# Nanobody variants against a Thermococcus MazF family protein

A phenylalanine on a strand of the target sat where the nanobody's CDR loops converged, flanked by a lysine-rich segment and a loop bearing an aspartate. The target was a MazF family transcriptional regulator from Thermococcus. All structures and binding outcomes described here were computed, and none was measured.

Target sequence: MSRRCEAPRGLRQWEVVLLEFPFSDSPKKKLRPVLVLSNSDFNRISNSVVVCQITSNLSSGFKEYNVFIEPGDVCLYGDAFMRPSLVKPYMVFSVSKREVRFKVGVLSEEKADEVKEKLKKLFD

Starting nanobody: QLQLVESGGGLVQAGGSMRLSCAASRNVRLFQVGWHRQAPGKQRELVAKIFLEGTDYADSVKGRFTISRDNTKNTVYLQMNSLKVEDTAVYYCAAIDPREFDEFWGQGTQVTVSS

A model of the two together, with the target as the first chain:
């Protein structure tokens, strides 16, 4: 059973957001989910945020560095939906806040802690 | 498939008003629907959006523009008041399906504000 919560005004650390998928002239475009990694204080002052990829392809990437998330691991905003997915903390990049098209929800504390641990492992 | 068709654009004098319509081919009650605009040589920018009971506006249009919808007609409106020459642009309707992560775009309607 999914949890629902209200979206905060700014971008908060651990939010799942959708970015525009590049390279399409089609009137239909697929949006891609990413996880906000940069802390909320940084997000307030910067025009950019640091994110990592999320994929619904559960065989993707490197098992020991992925974080599996289920719909119940995300507190969903409004009528948003989330499939079982992998967070790939090692696929880090920066995006302008202007590229964020939609806010899906925010990770539970438990899953955010897992992402932190994978990031620490990556940099040890 | 979702198709979006904008209408209501045209010429208007500065200080005037205009209402744009975005007709959807099916119900968009559970979609985020927004109006974007692109002036010549500029990047496309979000003007206003509506999702469920929430609305949000670009700073440049707050107090002048109002987004609304009529779910019985599958139509989203942009009421534009106190129009300025800098509001001149092609206005596009876009809808996001938050369940499938799909975004759909209309073809746009020209709004020209004369001084």
């Amino acid at each position: 059973m999914s949890r629902r919560c209200e979206a905060p005004r700014g971008l908060r650390q651990w939010e799942v957001v959708l970015l525009e998928f590049p390279f399409s002239d089609s009137p239909k475009k697929k949006l891609r989910p990413v996880l906000v990694l940069s802390n909320s204080d940084f997000n307030r002052i910067s025009n950019s945020v640091v994110v990592c990829q999320i994929t619904s392809n559960l065989s993707s990437g490197f098992k020991e560095y992925n974080v599996f998330i289920e719909p119940g691991d995300v507190c969903l905003y409004g009528d948003a939906f989330m499939r079982p997915s992998l967070v790939k903390p090692y696929m880090v990049f920066s995006v302008s806040k202007r590229e964020v098209r939609f806010k899906v929800g925010v990770l539970s504390e438990e899953k955010a802690d897992e992402v932190k641990e994978k990031l620490k492992k990556l940099f040890d | 498939q979702l198709q979006l068709v904008e209408s209501g654009g045209g010429l208007v004098q500065a200080g005037g008003s205009m209402r744009l319509s975005c007709a959807a081919s099916r119900n968009v009650r559970l979609f985020q629907v927004g109006w974007h605009r692109q002036a010549p040589g500029k990047q496309r920018e979000l003007v206003a959006k509506i999702f469920l009971e929430g609305t949000d506006y670009a700073d440049s249009v707050k107090g002048r523009f109002t987004i609304s919808r009529d779910n019985t007609k599958n139509t989203v409106y942009l009421q534009m008041n106190s129009l300025k020459v800098e509001d001149t642009a092609v206005y596009y309707c876009a809808a996001i399906d938050p369940r499938e992560f799909d975004e759909f775009w209309g073809q746009g309607t020209q709004v020209t504000v004369s001084s």

Numbering runs sequentially along each chain and follows no antibody scheme. Each candidate was made by editing the current lead, initially the starting nanobody, and was compared with it.

## The CDR loops around target F102 and L31

F51E replaced a CDR2 phenylalanine that rested against target F102. Predicted binding was much weaker, and no reliable complex emerged. A negative charge may have been poorly tolerated so near target D79.

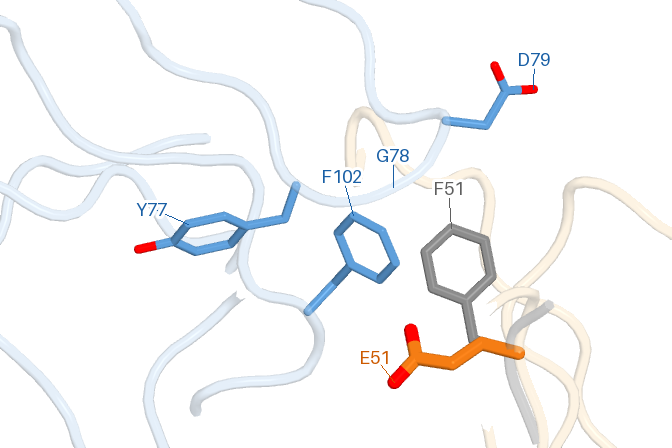
F51E laid onto the earlier pose, with the old side chain gray, the new one orange, and target Y77, G78, D79 and F102 blue. The close-ups each come from a single predicted structure, whose polar contacts are dashed; a bond that most other predictions lack is treated as absent in the text.

L30N+F101Y changed a CDR1 leucine that grazed target D79 and a CDR3 phenylalanine lodged among target L18, L31, P33 and V104. The pair was predicted to be beneficial and became the current lead. Y101 kept those hydrophobic contacts and a backbone hydrogen bond with target L31, and added a bond to the backbone of target F81. Binder P98 also bonded to that backbone, and binder Q43 to target R98. The new hydroxyl plausibly helped, although neither edit was tested alone.

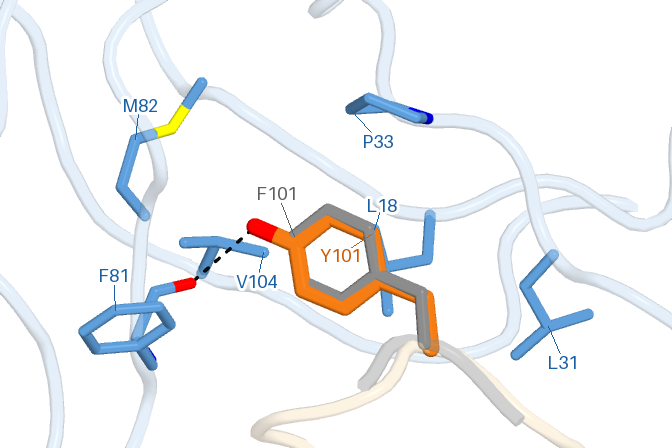
F101Y among target L18, L31, P33, F81, M82 and V104.

F51N removed the CDR2 ring, which now touched target G78, D79 and F102. The candidate was superior by the score and was carried forward. N51 made no lasting contact, but binder N30 gained a hydrogen bond to target D79, and binder E53 one to the backbone of target A7. A smaller, neutral residue may have let its neighbors settle without bringing in glutamate's charge.

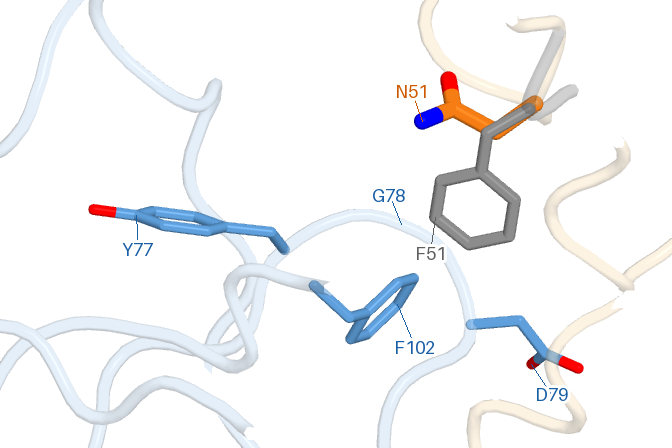
F51N beside target Y77, G78, D79 and F102.

Q32S shortened a CDR1 glutamine that hydrogen-bonded to the backbone of target R101 and leaned on target F102. The edit was computed to be unfavorable. Serine still touched the ring but was probably too short to make the hydrogen bond.

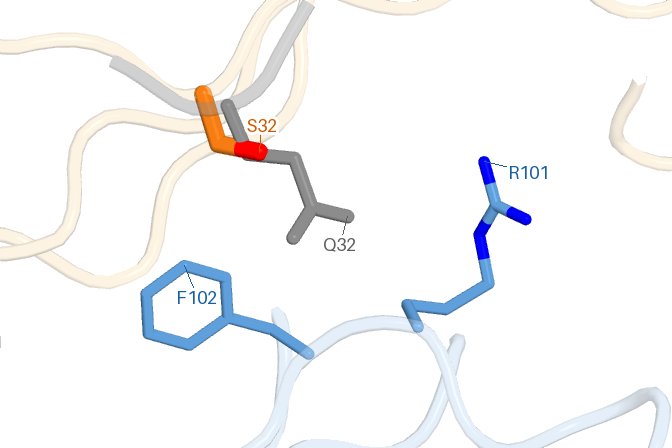
Q32S beside target R101 and F102.

N30F+P98S replaced the asparagine bonded to target D79 and a CDR3 proline that lay against target D79, A80 and F102. Predicted binding was weaker. F30 only brushed target D79, while S98 bonded to that residue's backbone but lost the backbone bond to target F81. Either the lost amide or a more flexible CDR3 could have been responsible.

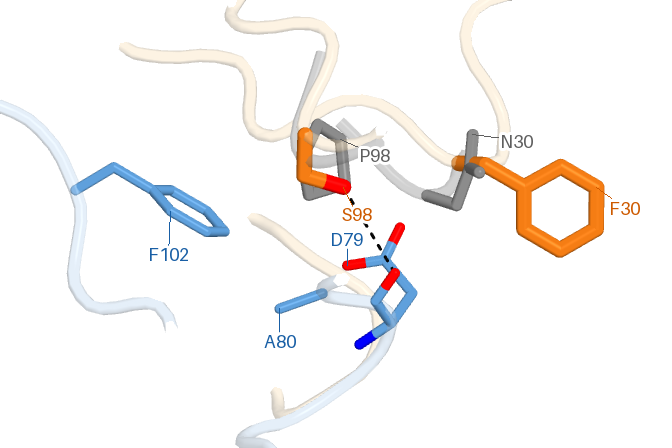
N30F+P98S with target D79, A80 and F102.

Q32L+Y101L put leucines in place of the glutamine bonded to target R101 and the tyrosine in the hydrophobic patch around target L31. By the model, this candidate was far less likely to bind, and it could not be placed with confidence. Leucine can form neither side-chain hydrogen bond, but the cost could not be divided between the edits.

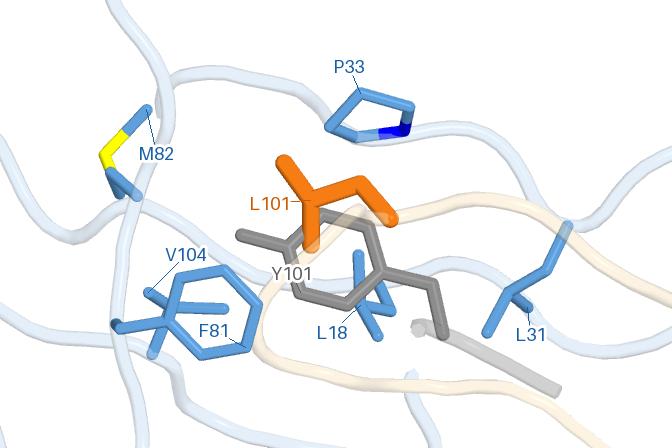
Y101L among target L18, L31, P33, F81, M82 and V104.

P98L+F104G altered the proline beside target D79, A80 and F102, together with a CDR3 ring that lay on target K28. The combination was predicted to be strongly deleterious. L98 lost the backbone bond to target F81, and G104 made no stable contact. Removing a proline and adding a glycine may both have loosened CDR3.

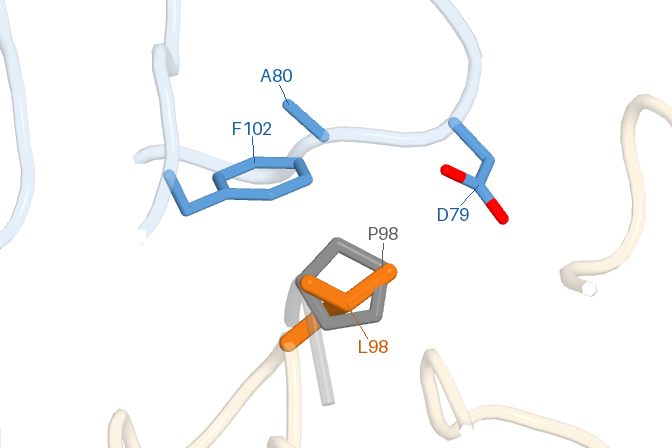
P98L beside target D79, A80 and F102.

## The target's Y77–F81 loop and the adjoining patch

R99Y exchanged a CDR3 arginine that formed a salt bridge with target D79, touched target F81 and sat near the like charge of target R4. The candidate was inferior by the score. Tyrosine retained only the contact with target F81, suggesting that a positive side chain better suited this acidic loop.

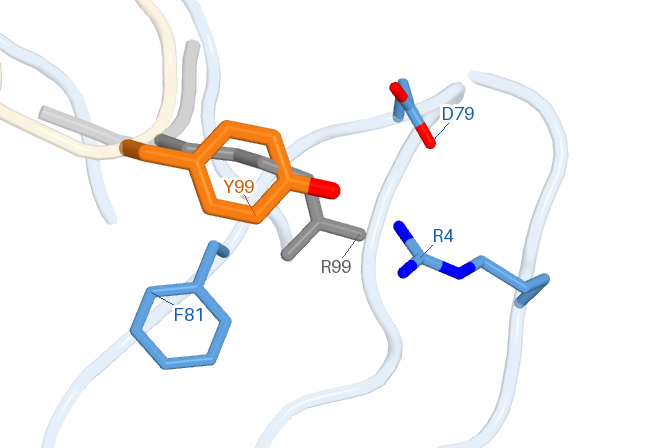
R99Y with target R4, D79 and F81.

E53Y replaced the CDR2 glutamate bonded to the backbone of target A7. Predicted binding was weaker. Tyrosine rested on target G78, which apparently did not compensate for the lost hydrogen bond.

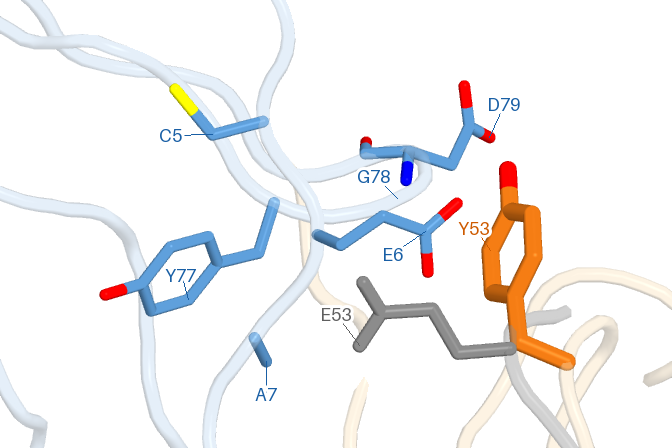
E53Y near target A7, Y77, G78 and D79.

Y101S removed the ring that sat among target L18, L31, P33 and V104 and bonded to target F81. This single edit was computed to be highly unfavorable, leaving no dependable pose. Serine kept a hydroxyl but presumably could neither fill the patch nor reach across it.

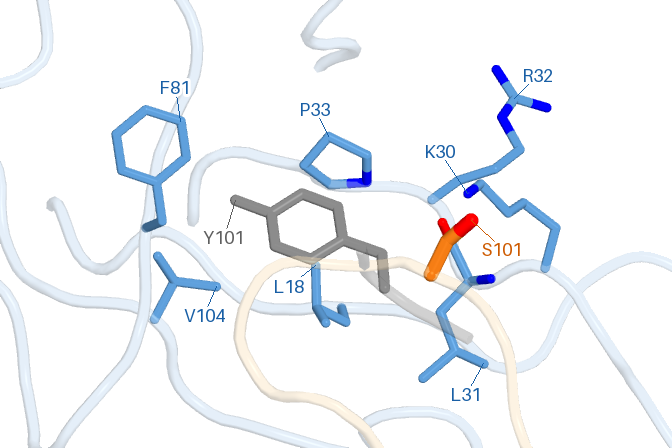
Y101S laid onto the earlier pose, with target L18, L31, P33, F81 and V104.

E53F+P98M changed both the glutamate bonded to target A7 and the proline against target F102. The candidate was far inferior by the score, and its placement was uncertain. A lost CDR2 hydrogen bond and a less constrained CDR3 were plausible causes, though no contacts were available to confirm either.

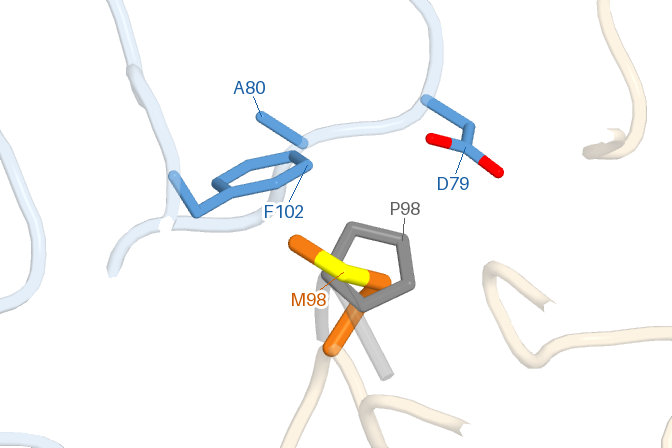
P98M beside target D79, A80 and F102.

L52S replaced a CDR2 leucine that pressed against target D79. Predicted binding was stronger, and the candidate became the current lead. Serine only skimmed target G78 and D79, and the latter lost its hydrogen bond with binder N30 and its salt bridge with binder R99. The contacts did not explain the gain, although removing a hydrophobic group from beside a carboxylate may have helped.

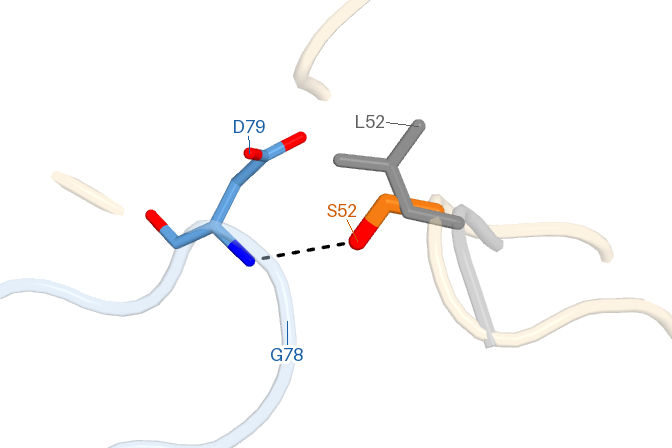
L52S beside target G78 and D79.

## Polar contacts along the target's backbone and lysines

E53R+D102E reversed the charge of the glutamate touching target A7 and G78, and lengthened a CDR3 aspartate that formed salt bridges with target K28 and K30. The pair was predicted to be deleterious. R53 lay against target Y77 and G78 without the bond to A7, while E102 kept only the bridge to target K28. Either loss could have mattered.

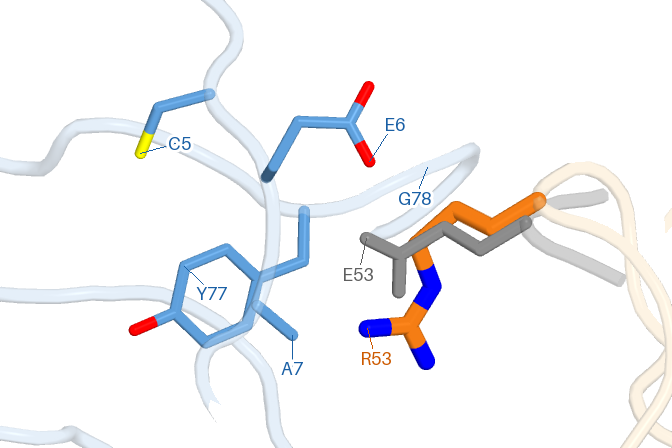
E53R near target C5, E6, A7, Y77 and G78.

P98N+R99G replaced the proline on target D79 and F102 and the adjacent arginine on target F81. The model rated this candidate much less likely to bind and gave no trustworthy complex. Asparagine and glycine both permit many backbone conformations, so the CDR3 turn may have lost its shape.

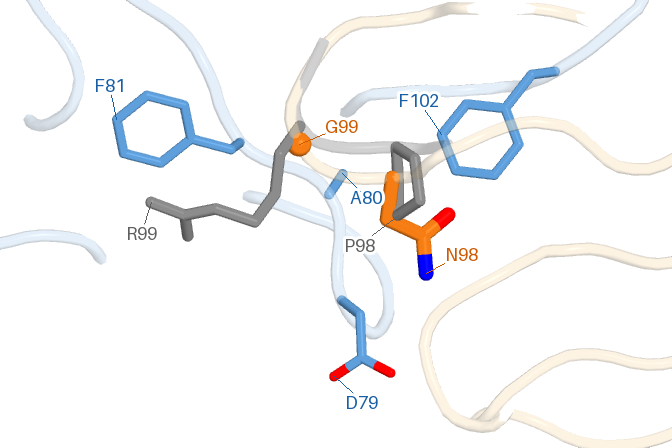
P98N+R99G laid onto the earlier pose, with target D79, A80, F81 and F102.

Q32R placed a longer, charged side chain where glutamine contacted target R101 and F102. It was computed to be unfavorable. Arginine preserved both contacts, but the bonds from binder E53 to target A7 and from binder P98 to target F81 disappeared. Its bulk may have shifted the neighboring loops.

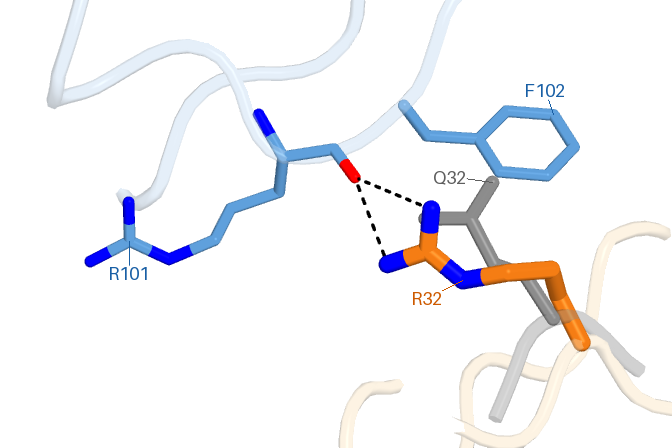
Q32R beside target R101 and F102.

E53R, now alone, replaced the glutamate that bonded to target A7 and touched target G78. Predicted binding was weaker. Only the contact with target G78 remained, so arginine, like tyrosine, probably suffered from losing the backbone bond. This edit could thus have accounted for the E53R+D102E result, leaving the effect of D102E unresolved.

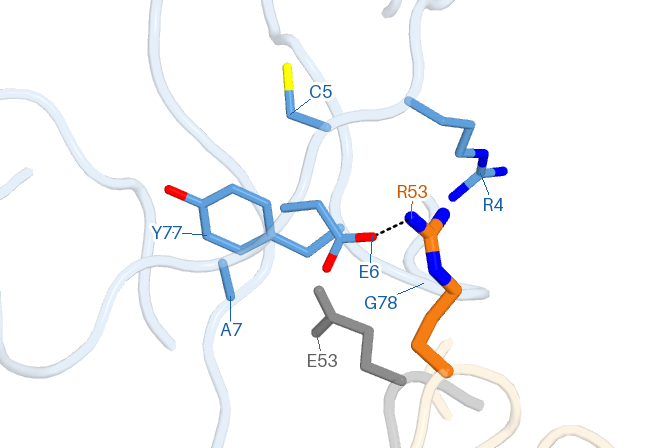
E53R near target R4, A7, Y77 and G78.

## The interface as a whole

The best design was the L52S candidate, which carried L30N+F51N+L52S+F101Y. Its predicted binding was far stronger than that of the starting nanobody, and its interface was modelled with confidence.

Final nanobody: QLQLVESGGGLVQAGGSMRLSCAASRNVRNFQVGWHRQAPGKQRELVAKINSEGTDYADSVKGRFTISRDNTKNTVYLQMNSLKVEDTAVYYCAAIDPREYDEFWGQGTQVTVSS

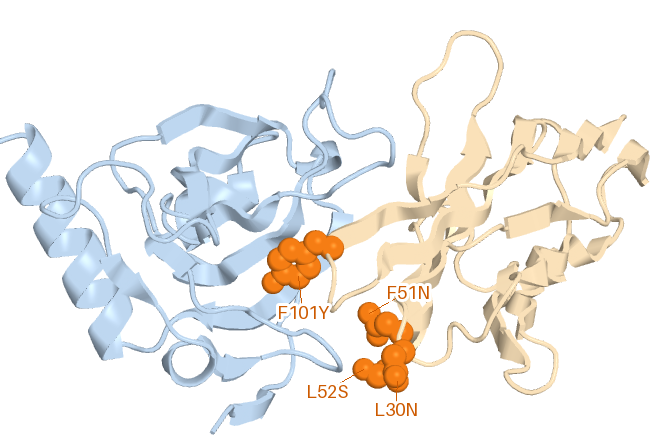
The final complex, with the target pale blue, the binder pale orange and the side chains that differ from the start as orange spheres.

The predictions favored an interface carried by CDR3. Binder position 101 called for an aromatic ring on target L18, L31, P33 and V104, with tyrosine also reaching the backbone of target F81. Proline appeared preferable at binder position 98, although it was only ever replaced alongside another edit, and arginine was favored over tyrosine at 99. Binder E100, D102 and E103 supplied acidic partners for target R83, K28, K30 and R101, but their individual contributions were not isolated.

Outside CDR3, the predictions favored glutamine at binder position 32 and glutamate at 53, each hydrogen-bonded to the target backbone, and small, neutral, polar residues at 51 and 52. They argued against an acid at 51, an aromatic or basic residue at 53, a shorter or bulkier residue at 32, a small side chain at 101, and edits likely to loosen CDR3.